# A helical minibinder against an Acinetobacter DUF4280 protein

A tryptophan on a β-strand was the most distinctive residue of the site studied here, a patch of strands and loops on a DUF4280 domain-containing protein from Acinetobacter. The binder was a helical miniprotein of 63 residues.

Target sequence: MIRTLFLSLLLASPLTYAANWSCKNHDFEIYCGARGCEINQENFTPMYIQLQQAGELKVCAYSACWSGQAKILYDRQHLLASANELAMDGQKDIAANFILAINENNQTGFIQGEGFAMPVQCEPEK

Starting binder sequence: HDSPEQQIRKYIVFLLAMAERKATTSPSTARAILKYLSEDYEEPFSEDDYEAIAYIEAVLAEQ

Computed backbone of the complex, before any changes:
């Protein structure tokens, strides 16, 4: 009698792991404005970023947070999230654009938006 | 950890930098930032902040 239990075990095994991500700036920031670009290594903006697997993106610079839906693209080991017109919390008329890239293998990333660009270190969250 | 005053300073600098960039690409957003800082955020502006605001307003006047 062939056991049908082997089929149910196979169905339970490989769930696609989808991660939420939390990222922070620990190193430096680059700002490019009308008067050129600057590197701030000593007193950079601490950025806090959350990306949920469903595409919700939150980007905070201190008490200012922008939230909304990102378009997510997976390309091999890279996760790319593009978000346009993210509204600032409490101020819908203040909207920002962000691009986040995460290398899932080493959990490093970059965020670019509104003239700022900085490396980030990321952690998967459950 | 930044003090509360340093956090407010960096916040103002970040929003003014954003408004400067938005002044040509999304003038309505730049104006919303300047209004928010003047009405909803009661922190004293530095001399550099007033210079930045004046520059942004000059750019906006050309839009």
């Amino acid at each position: 009698m062939i056991r049908t239990l082997f089929l149910s075990l196979l169905l339970a095994s490989p769930l696609t792991y989808a991660a939420n991500w939390s990222c922070k700036n620990h190193d430096f920031e680059i700002y490019c404005g009308a008067r050129g670009c600057e590197i701030n290594q000593e007193n950079f903006t601490p950025m806090y970023i959350q990306l949920q697997q469903a595409g919700e993106l939150k980007v905070c610079a201190y008490s200012a947070c922008w939230s909304g839906q990102a378009k997510i693209l997976y390309d091999r080991q890279h996760l790319l999230a593009s978000a346009n017109e993210l509204a600032m919390d409490g101020q819908k008329d203040i909207a920002a654009n962000f691009i986040l890239a995460i290398n899932e293998n080493n959990q490093t990333g970059f965020i670019q938006g509104e003239g700022f660009a900085m490396p980030v270190q990321c952690e998967p969250e459950k | 950890h930044d003090s509360p005053e340093q956090q407010i300073r960096k916040y103002i600098v970040f929003l003014l930098a954003m408004a400067e960039r938005k002044a040509t690409t999304s003038p309505s957003t730049a104006r919303a930032i300047l209004k928010y800082l003047s009405e909803d955020y009661e922190e004293p502006f530095s001399e550099d902040d007033y210079e930045a605001i004046a520059y942004i307003e000059a750019v906006l006047a050309e839009q």

All structures and binding outcomes described here came from computation, and none was measured in an experiment. Each round compared one mutation with the parent sequence, meaning the best design up to that point.

## The C-terminal end of helix 1

Round 1 tested K22A, and computed binding went down. The mutation cut a long, positively charged side chain on the binder's first helix back to a methyl group. Neither the starting design nor the variant could be placed reliably on the target, so no contact could explain the difference. Lys22 stayed.

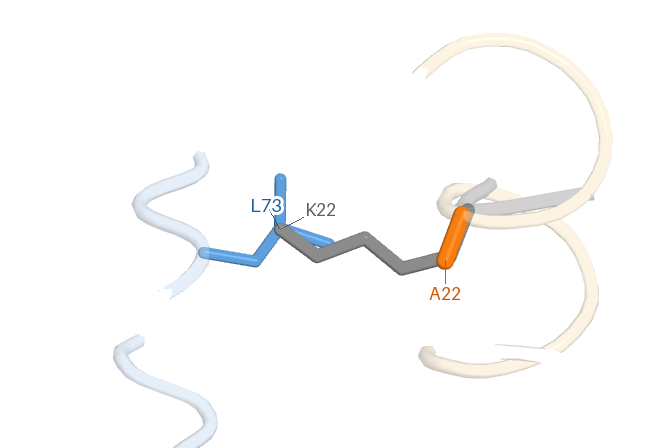
K22A is shown near target Leu73 with the old binder laid onto the new pose, the old side chain in gray, the new one in orange and the target residue in blue. Here and below, any dashes link polar atoms that lie close in one sampled model; the text counts only contacts that most of the models share.

In round 2, R21V improved the modelled interface greatly. With arginine at this helix 1 position the binder had no well-defined placement, whereas with valine it settled onto the target, Val21 resting against target Tyr31 and Glu114. A nearby glutamate might seem to invite arginine, but the result suggested that the space beside the tyrosine ring suited a compact, nonpolar group better. The variant became the parent sequence.

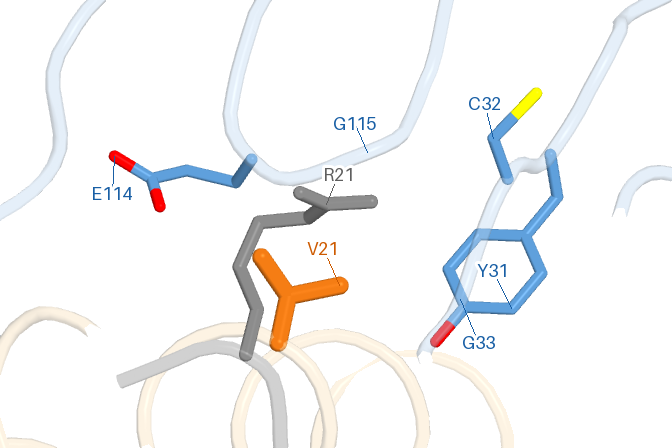
R21V is shown with target Tyr31, Cys32, Gly33, Glu114 and Gly115.

## The binder's flanking tyrosines

With Y11A, in round 3, computed binding fell sharply. Binder Tyr11, early in helix 1, had lain against target Tyr62 and Ala64, while alanine only grazed the target from Ala61 to Ser63. Binder Gln7 picked up contact with Tyr62, but binder Phe14 lost it, and binder Lys22 lost its packing against target Glu114. Removing the large side chain appeared to unsettle the helix well beyond the mutated position, and Tyr11 was retained.

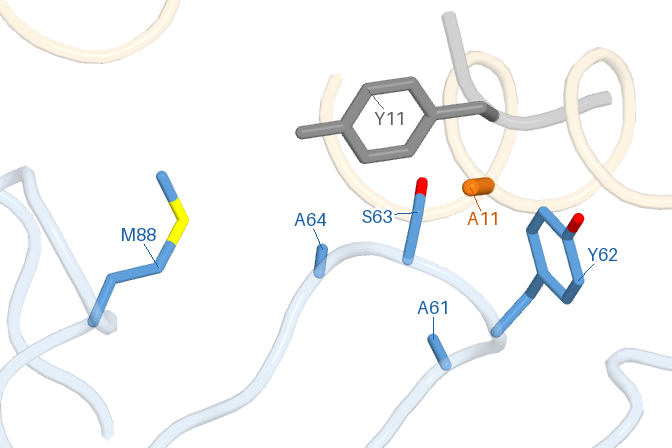
Y11A is shown with target Ala61, Tyr62, Ser63, Ala64 and Met88.

Round 4 introduced Y55D, which was expected to reduce affinity. Tyr55, on binder helix 3, had covered the target loop residues Ala34 and Arg35. Aspartate replaced that packing with a salt bridge to Arg35, and binder Glu20 gained a hydrogen bond to target Tyr31. Exposed ion pairs compete with water, and this one probably could not repay the loss of a broad aromatic surface. The mutation was not kept.

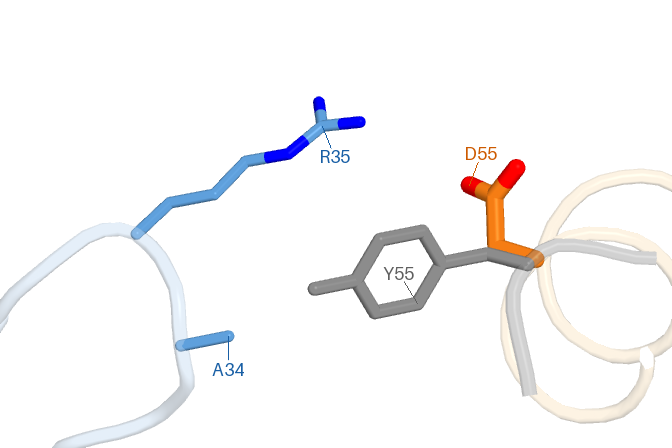
Y55D is shown with target Ala34 and Arg35.

## The face of helix 1

A17K followed in round 5, and computed binding went up. Binder Ala17 had touched target Tyr31 and Phe116 and made a backbone hydrogen bond to Tyr31. Lysine preserved all of this and added a salt bridge to target Glu29, plausibly because its hydrocarbon stem could lie along the rings while its amine reached the acid.

Contacts also shifted near the binder's N terminus. Its Asp2 and Gln7 engaged target Tyr62 in place of its Tyr11 and Phe14, and its Lys10 lost a hydrogen bond to target Asn43. The parent sequence now carried A17K+R21V.

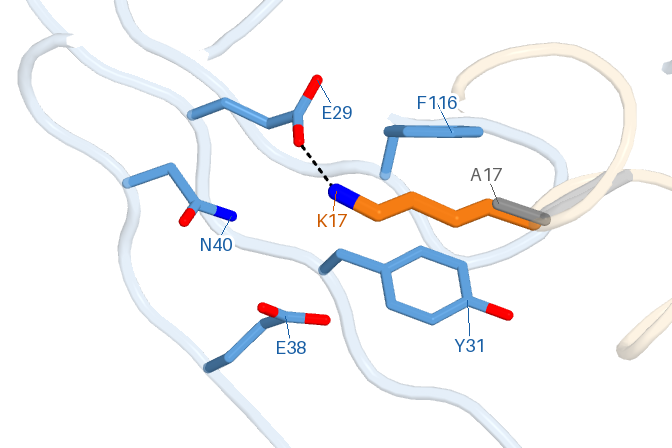
A17K is shown with target Glu29, Tyr31, Glu38, Asn40 and Phe116.

Round 6 changed the same position with K17I, and the modelled interface deteriorated severely. Lysine had linked target Glu29, Tyr31 and Phe116, but the isoleucine variant had no dependable docking arrangement. Loss of charge alone was an unlikely cause, since the binder had docked with alanine here. The β-branched side chain may have been too wide near the backbone, where target Tyr31 approached closely. Lys17 remained.

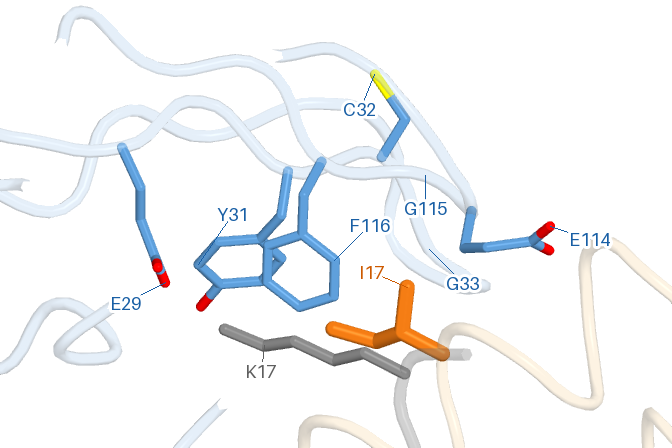
K17I is shown with target residues including Glu29, Tyr31, Glu114 and Phe116.

Y11L, in round 7, left computed binding about the same. In this parent sequence binder Tyr11 touched target Ser63 and Ala64, and leucine kept the contact with Ala64. Binder Lys10 lost its hydrogen bond to the backbone of target Glu42 and its packing against target Phe44, at no evident cost. Set beside the alanine result, this suggested that position 11 needed hydrophobic bulk more than an aromatic ring. The parent sequence kept its tyrosine.

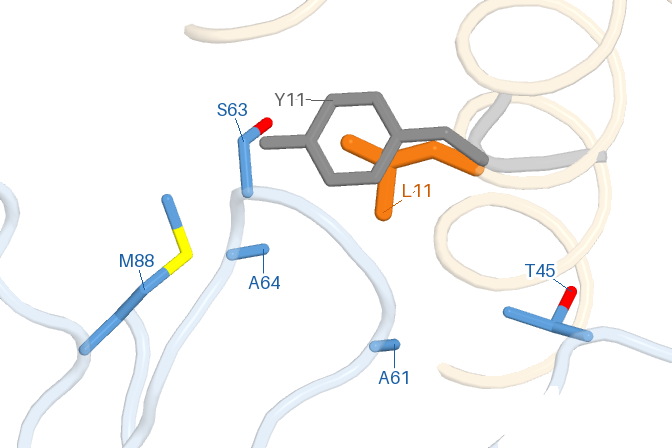
Y11L is shown with target Thr45, Ala61, Ser63, Ala64 and Met88.

In round 8, M18R lowered computed binding. Binder Met18 had nestled against target Trp66, Ala96 and Glu114. Arginine stayed against Glu114, formed a salt bridge with it and hydrogen-bonded to the backbone of target Ala95, but gave up Trp66 and Ala96. Elsewhere, binder Val21 reached target Gly115, and target Tyr62 exchanged binder Asp2 and Gln7 for Tyr11 and Phe14. The new polar bonds were apparently a poor trade for methionine's nonpolar fit, and the mutation was set aside.

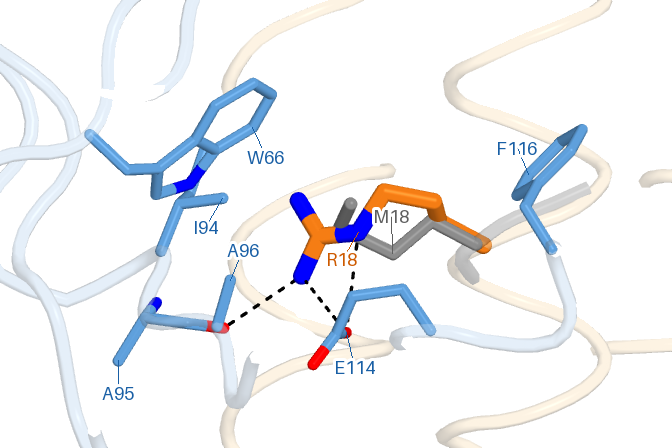
M18R is shown with target Trp66, Ile94, Ala95, Ala96, Glu114 and Phe116.

## Helix 2 and the aromatic centre

Round 9 tested A32S, and the modelled interface was rated much as before. Ala32, on binder helix 2, had touched the target loop residue Asp93. Serine held that contact and added a hydrogen bond to the same residue, which probably only replaced bonds that both groups could make with water. Alanine was retained.

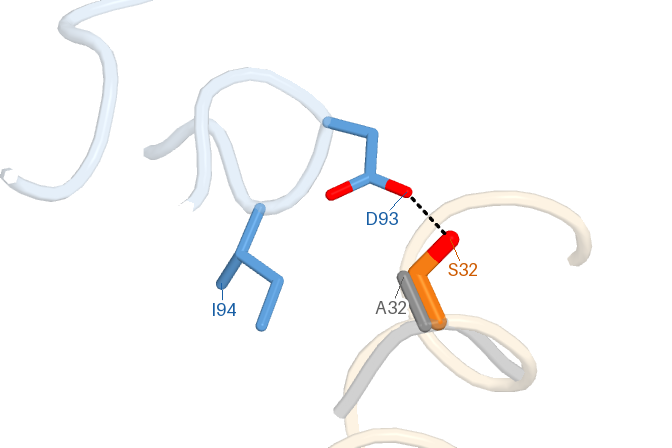
A32S is shown with target Asp93 and Ile94.

With F14Y, in round 10, the modelled interface deteriorated. Phe14, on binder helix 1, sat among target Thr45, Met47, Ala61, Trp66 and Phe116. Tyrosine had the same neighbours, but its hydroxyl gained no hydrogen bond to the target, and burying an unpaired polar group in such a hydrophobic pocket was a likely cost. Binder Lys10 also lost its contacts with target Glu42, Phe44 and Thr45. Phenylalanine stayed.

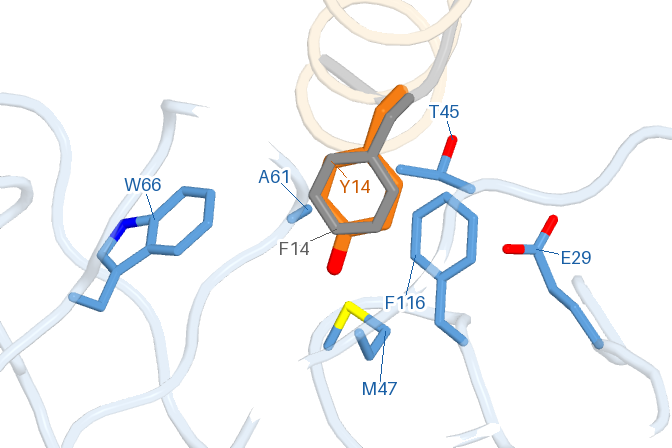
F14Y is shown with target Glu29, Thr45, Met47, Ala61, Trp66 and Phe116.

I33L, in round 11, made no appreciable difference to predicted affinity. Both side chains at this helix 2 position leaned on target Ile94, and in the variant binder Tyr11 regained contact with target Tyr62. The surface of Ile94 seemed to accept either hydrophobic isomer. The parent sequence was unchanged.

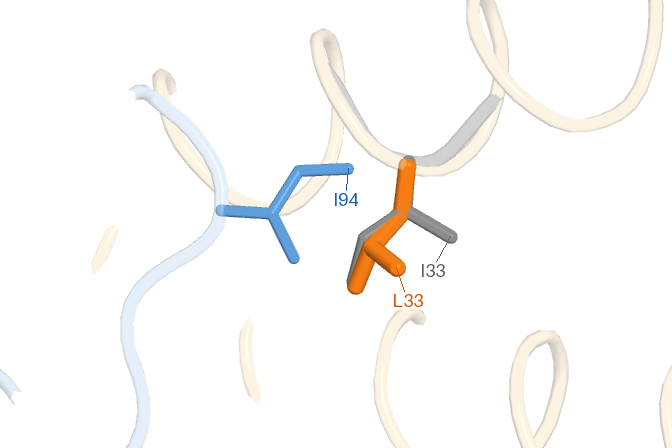
I33L is shown with target Ile94.

Round 12 returned to helix 1 with K17R, and computed binding went down. Arginine kept lysine's contacts with target Glu29, Tyr31 and Phe116 and added a salt bridge to target Glu38, while binder Glu20 gained a hydrogen bond to Tyr31. Binder Lys10 let go of target Glu42 and Phe44, but the same loss had been harmless in round 7. The contacts therefore did not explain the result. Lysine was kept.

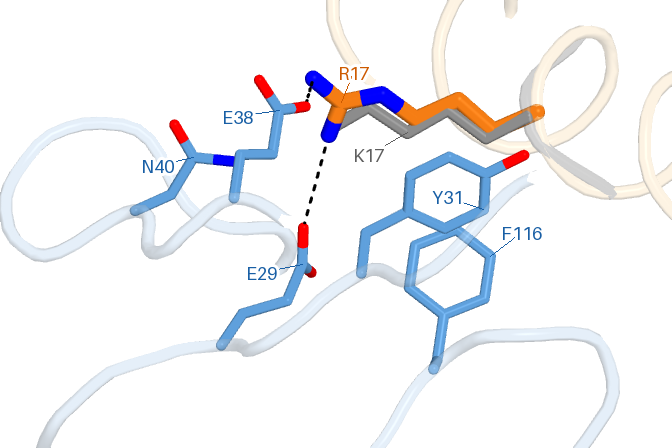
K17R is shown with target Glu29, Tyr31, Glu38, Asn40 and Phe116.

The mutation in round 13, P44F, was expected to enhance affinity. Neither proline nor phenylalanine at this position in binder helix 2 made lasting contact with the target. Along helix 1, however, binder Lys10 recovered its hydrogen bond to target Asn43, and binder Tyr11 and Phe14 replaced Asp2 and Gln7 against target Tyr62.

The effect was presumably indirect. Proline restricts the backbone and lacks an amide hydrogen, so replacing it may have changed how the binder's helices packed, although the contacts could not establish this. The parent sequence became A17K+R21V+P44F.

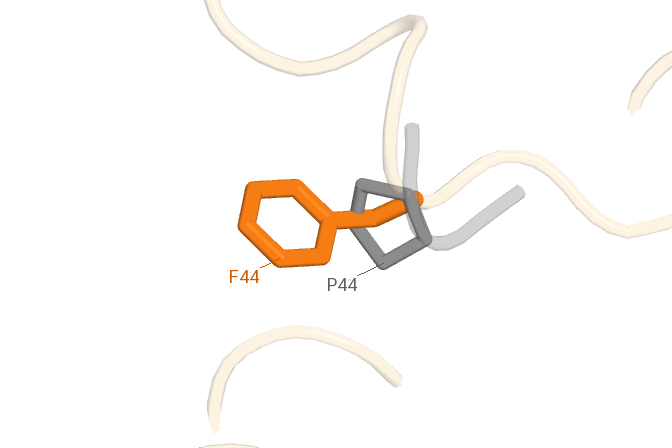
P44F is shown on the binder, with no target residue close enough to be drawn.

## Around target Arg35 and Glu114

In round 14, E20M left computed binding essentially level. Glu20, on binder helix 1, had made a salt bridge with target Arg35, touched target Ala34 and hydrogen-bonded to its backbone. Methionine merely brushed target Tyr31 and Ala34. The glutamate's polar contacts thus seemed to contribute little net benefit, perhaps because water competed for them at this edge. The mutation was not carried forward.

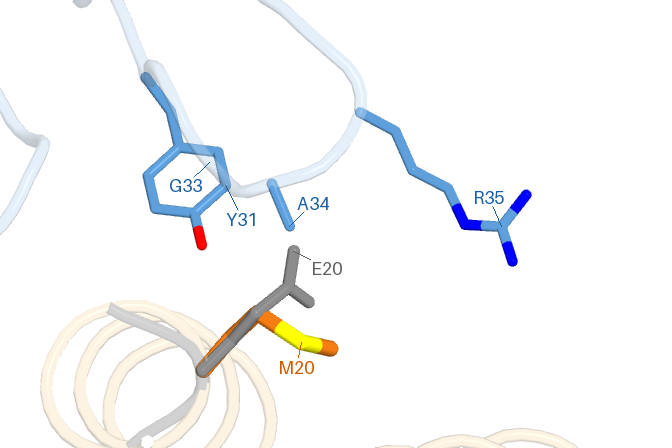
E20M is shown with target Tyr31, Gly33, Ala34 and Arg35.

Round 15 tested K22M, and computed binding dropped steeply. Binder Lys22 had lain along target Glu114, formed a salt bridge with it and donated a hydrogen bond to the backbone of target Ala95. With methionine, the binder could no longer be positioned with any certainty. Methionine offers much of lysine's length without the amine, so the charged tip was probably what mattered, a reading consistent with K22A in round 1. Lys22 was again retained.

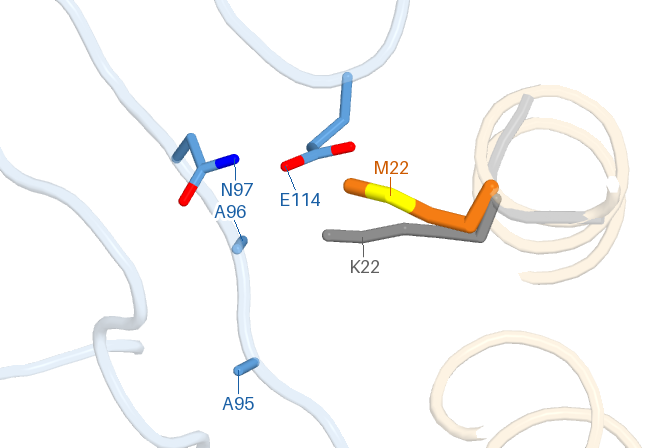
K22M is shown with the variant laid onto the earlier design's pose, beside target Ala95, Ala96, Asn97 and Glu114.

When M18R was tried in round 16, now on the parent sequence containing P44F, the modelled interface deteriorated markedly. Binder Met18 had contacted target Trp66 and Glu114. Arginine touched both and also target Phe116, but formed neither the salt bridge nor the hydrogen bond seen in round 8. Binder Leu15 came away from Trp66, binder Glu20 lost its bond to the backbone of target Ala34, and binder Lys22 lost its packing against Glu114. An uncompensated charge in largely nonpolar surroundings may have accounted for the larger penalty. Met18 stayed.

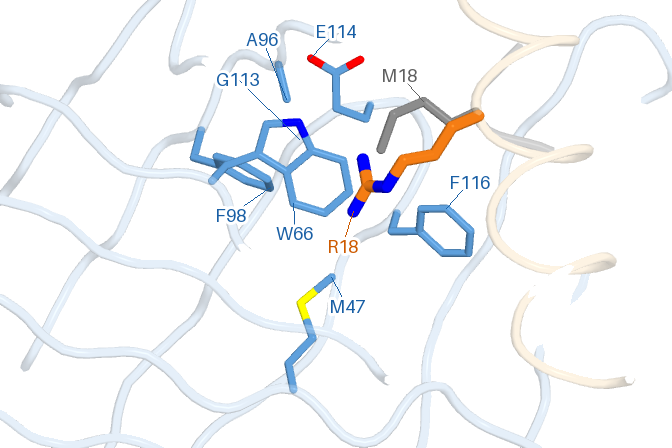
M18R is shown with target residues including Met47, Trp66, Ala96, Glu114 and Phe116.

## The interface as a whole

The best design of the series was A17K+R21V+P44F. Its computed binding was far above that of the starting design, and its interface was predicted with confidence.

Final binder sequence: HDSPEQQIRKYIVFLLKMAEVKATTSPSTARAILKYLSEDYEEFFSEDDYEAIAYIEAVLAEQ

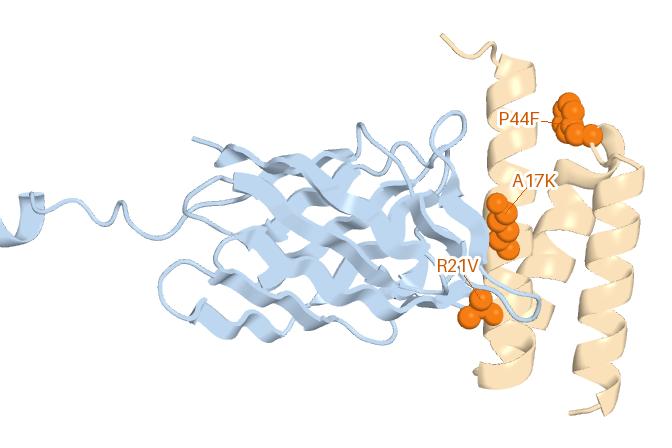
The whole final complex is shown with the target in pale blue, the binder in pale orange and the side chains that differ from the start as orange spheres.

Against this target, the predictions favored a binder whose first helix laid a nonpolar stripe across the site's aromatic residues. Phe14 occupied the pocket around target Trp66 and Phe116, Leu15 and Met18 adjoined Trp66, and a compact Val21 fitted beside target Tyr31. Position 11 called for a bulky side chain near target Ala64, with tyrosine and leucine serving about equally.

At the borders of that stripe, the predictions favored lysine at binder positions 17 and 22. Lys17 passed target Tyr31 to reach an acid, Glu29 when introduced and Glu38 in the final model, while Lys22 tied target Glu114 to the backbone of target Ala95. Further out, tyrosine was preferred to aspartate at binder position 55, against target Arg35, and phenylalanine to proline at position 44, away from the interface. Binder positions 20, 32 and 33 tolerated the substitutions tried.

The changes to avoid, on these predictions, were arginine at binder position 17, 18 or 21, isoleucine at 17, a hydroxyl on the ring at 14, truncation at 11 and removal of the amine at 22. Added polar contacts were no assurance of better computed binding: the salt bridge of Lys17, which accompanied a gain, left that position's nonpolar packing intact, whereas those that displaced such packing accompanied losses.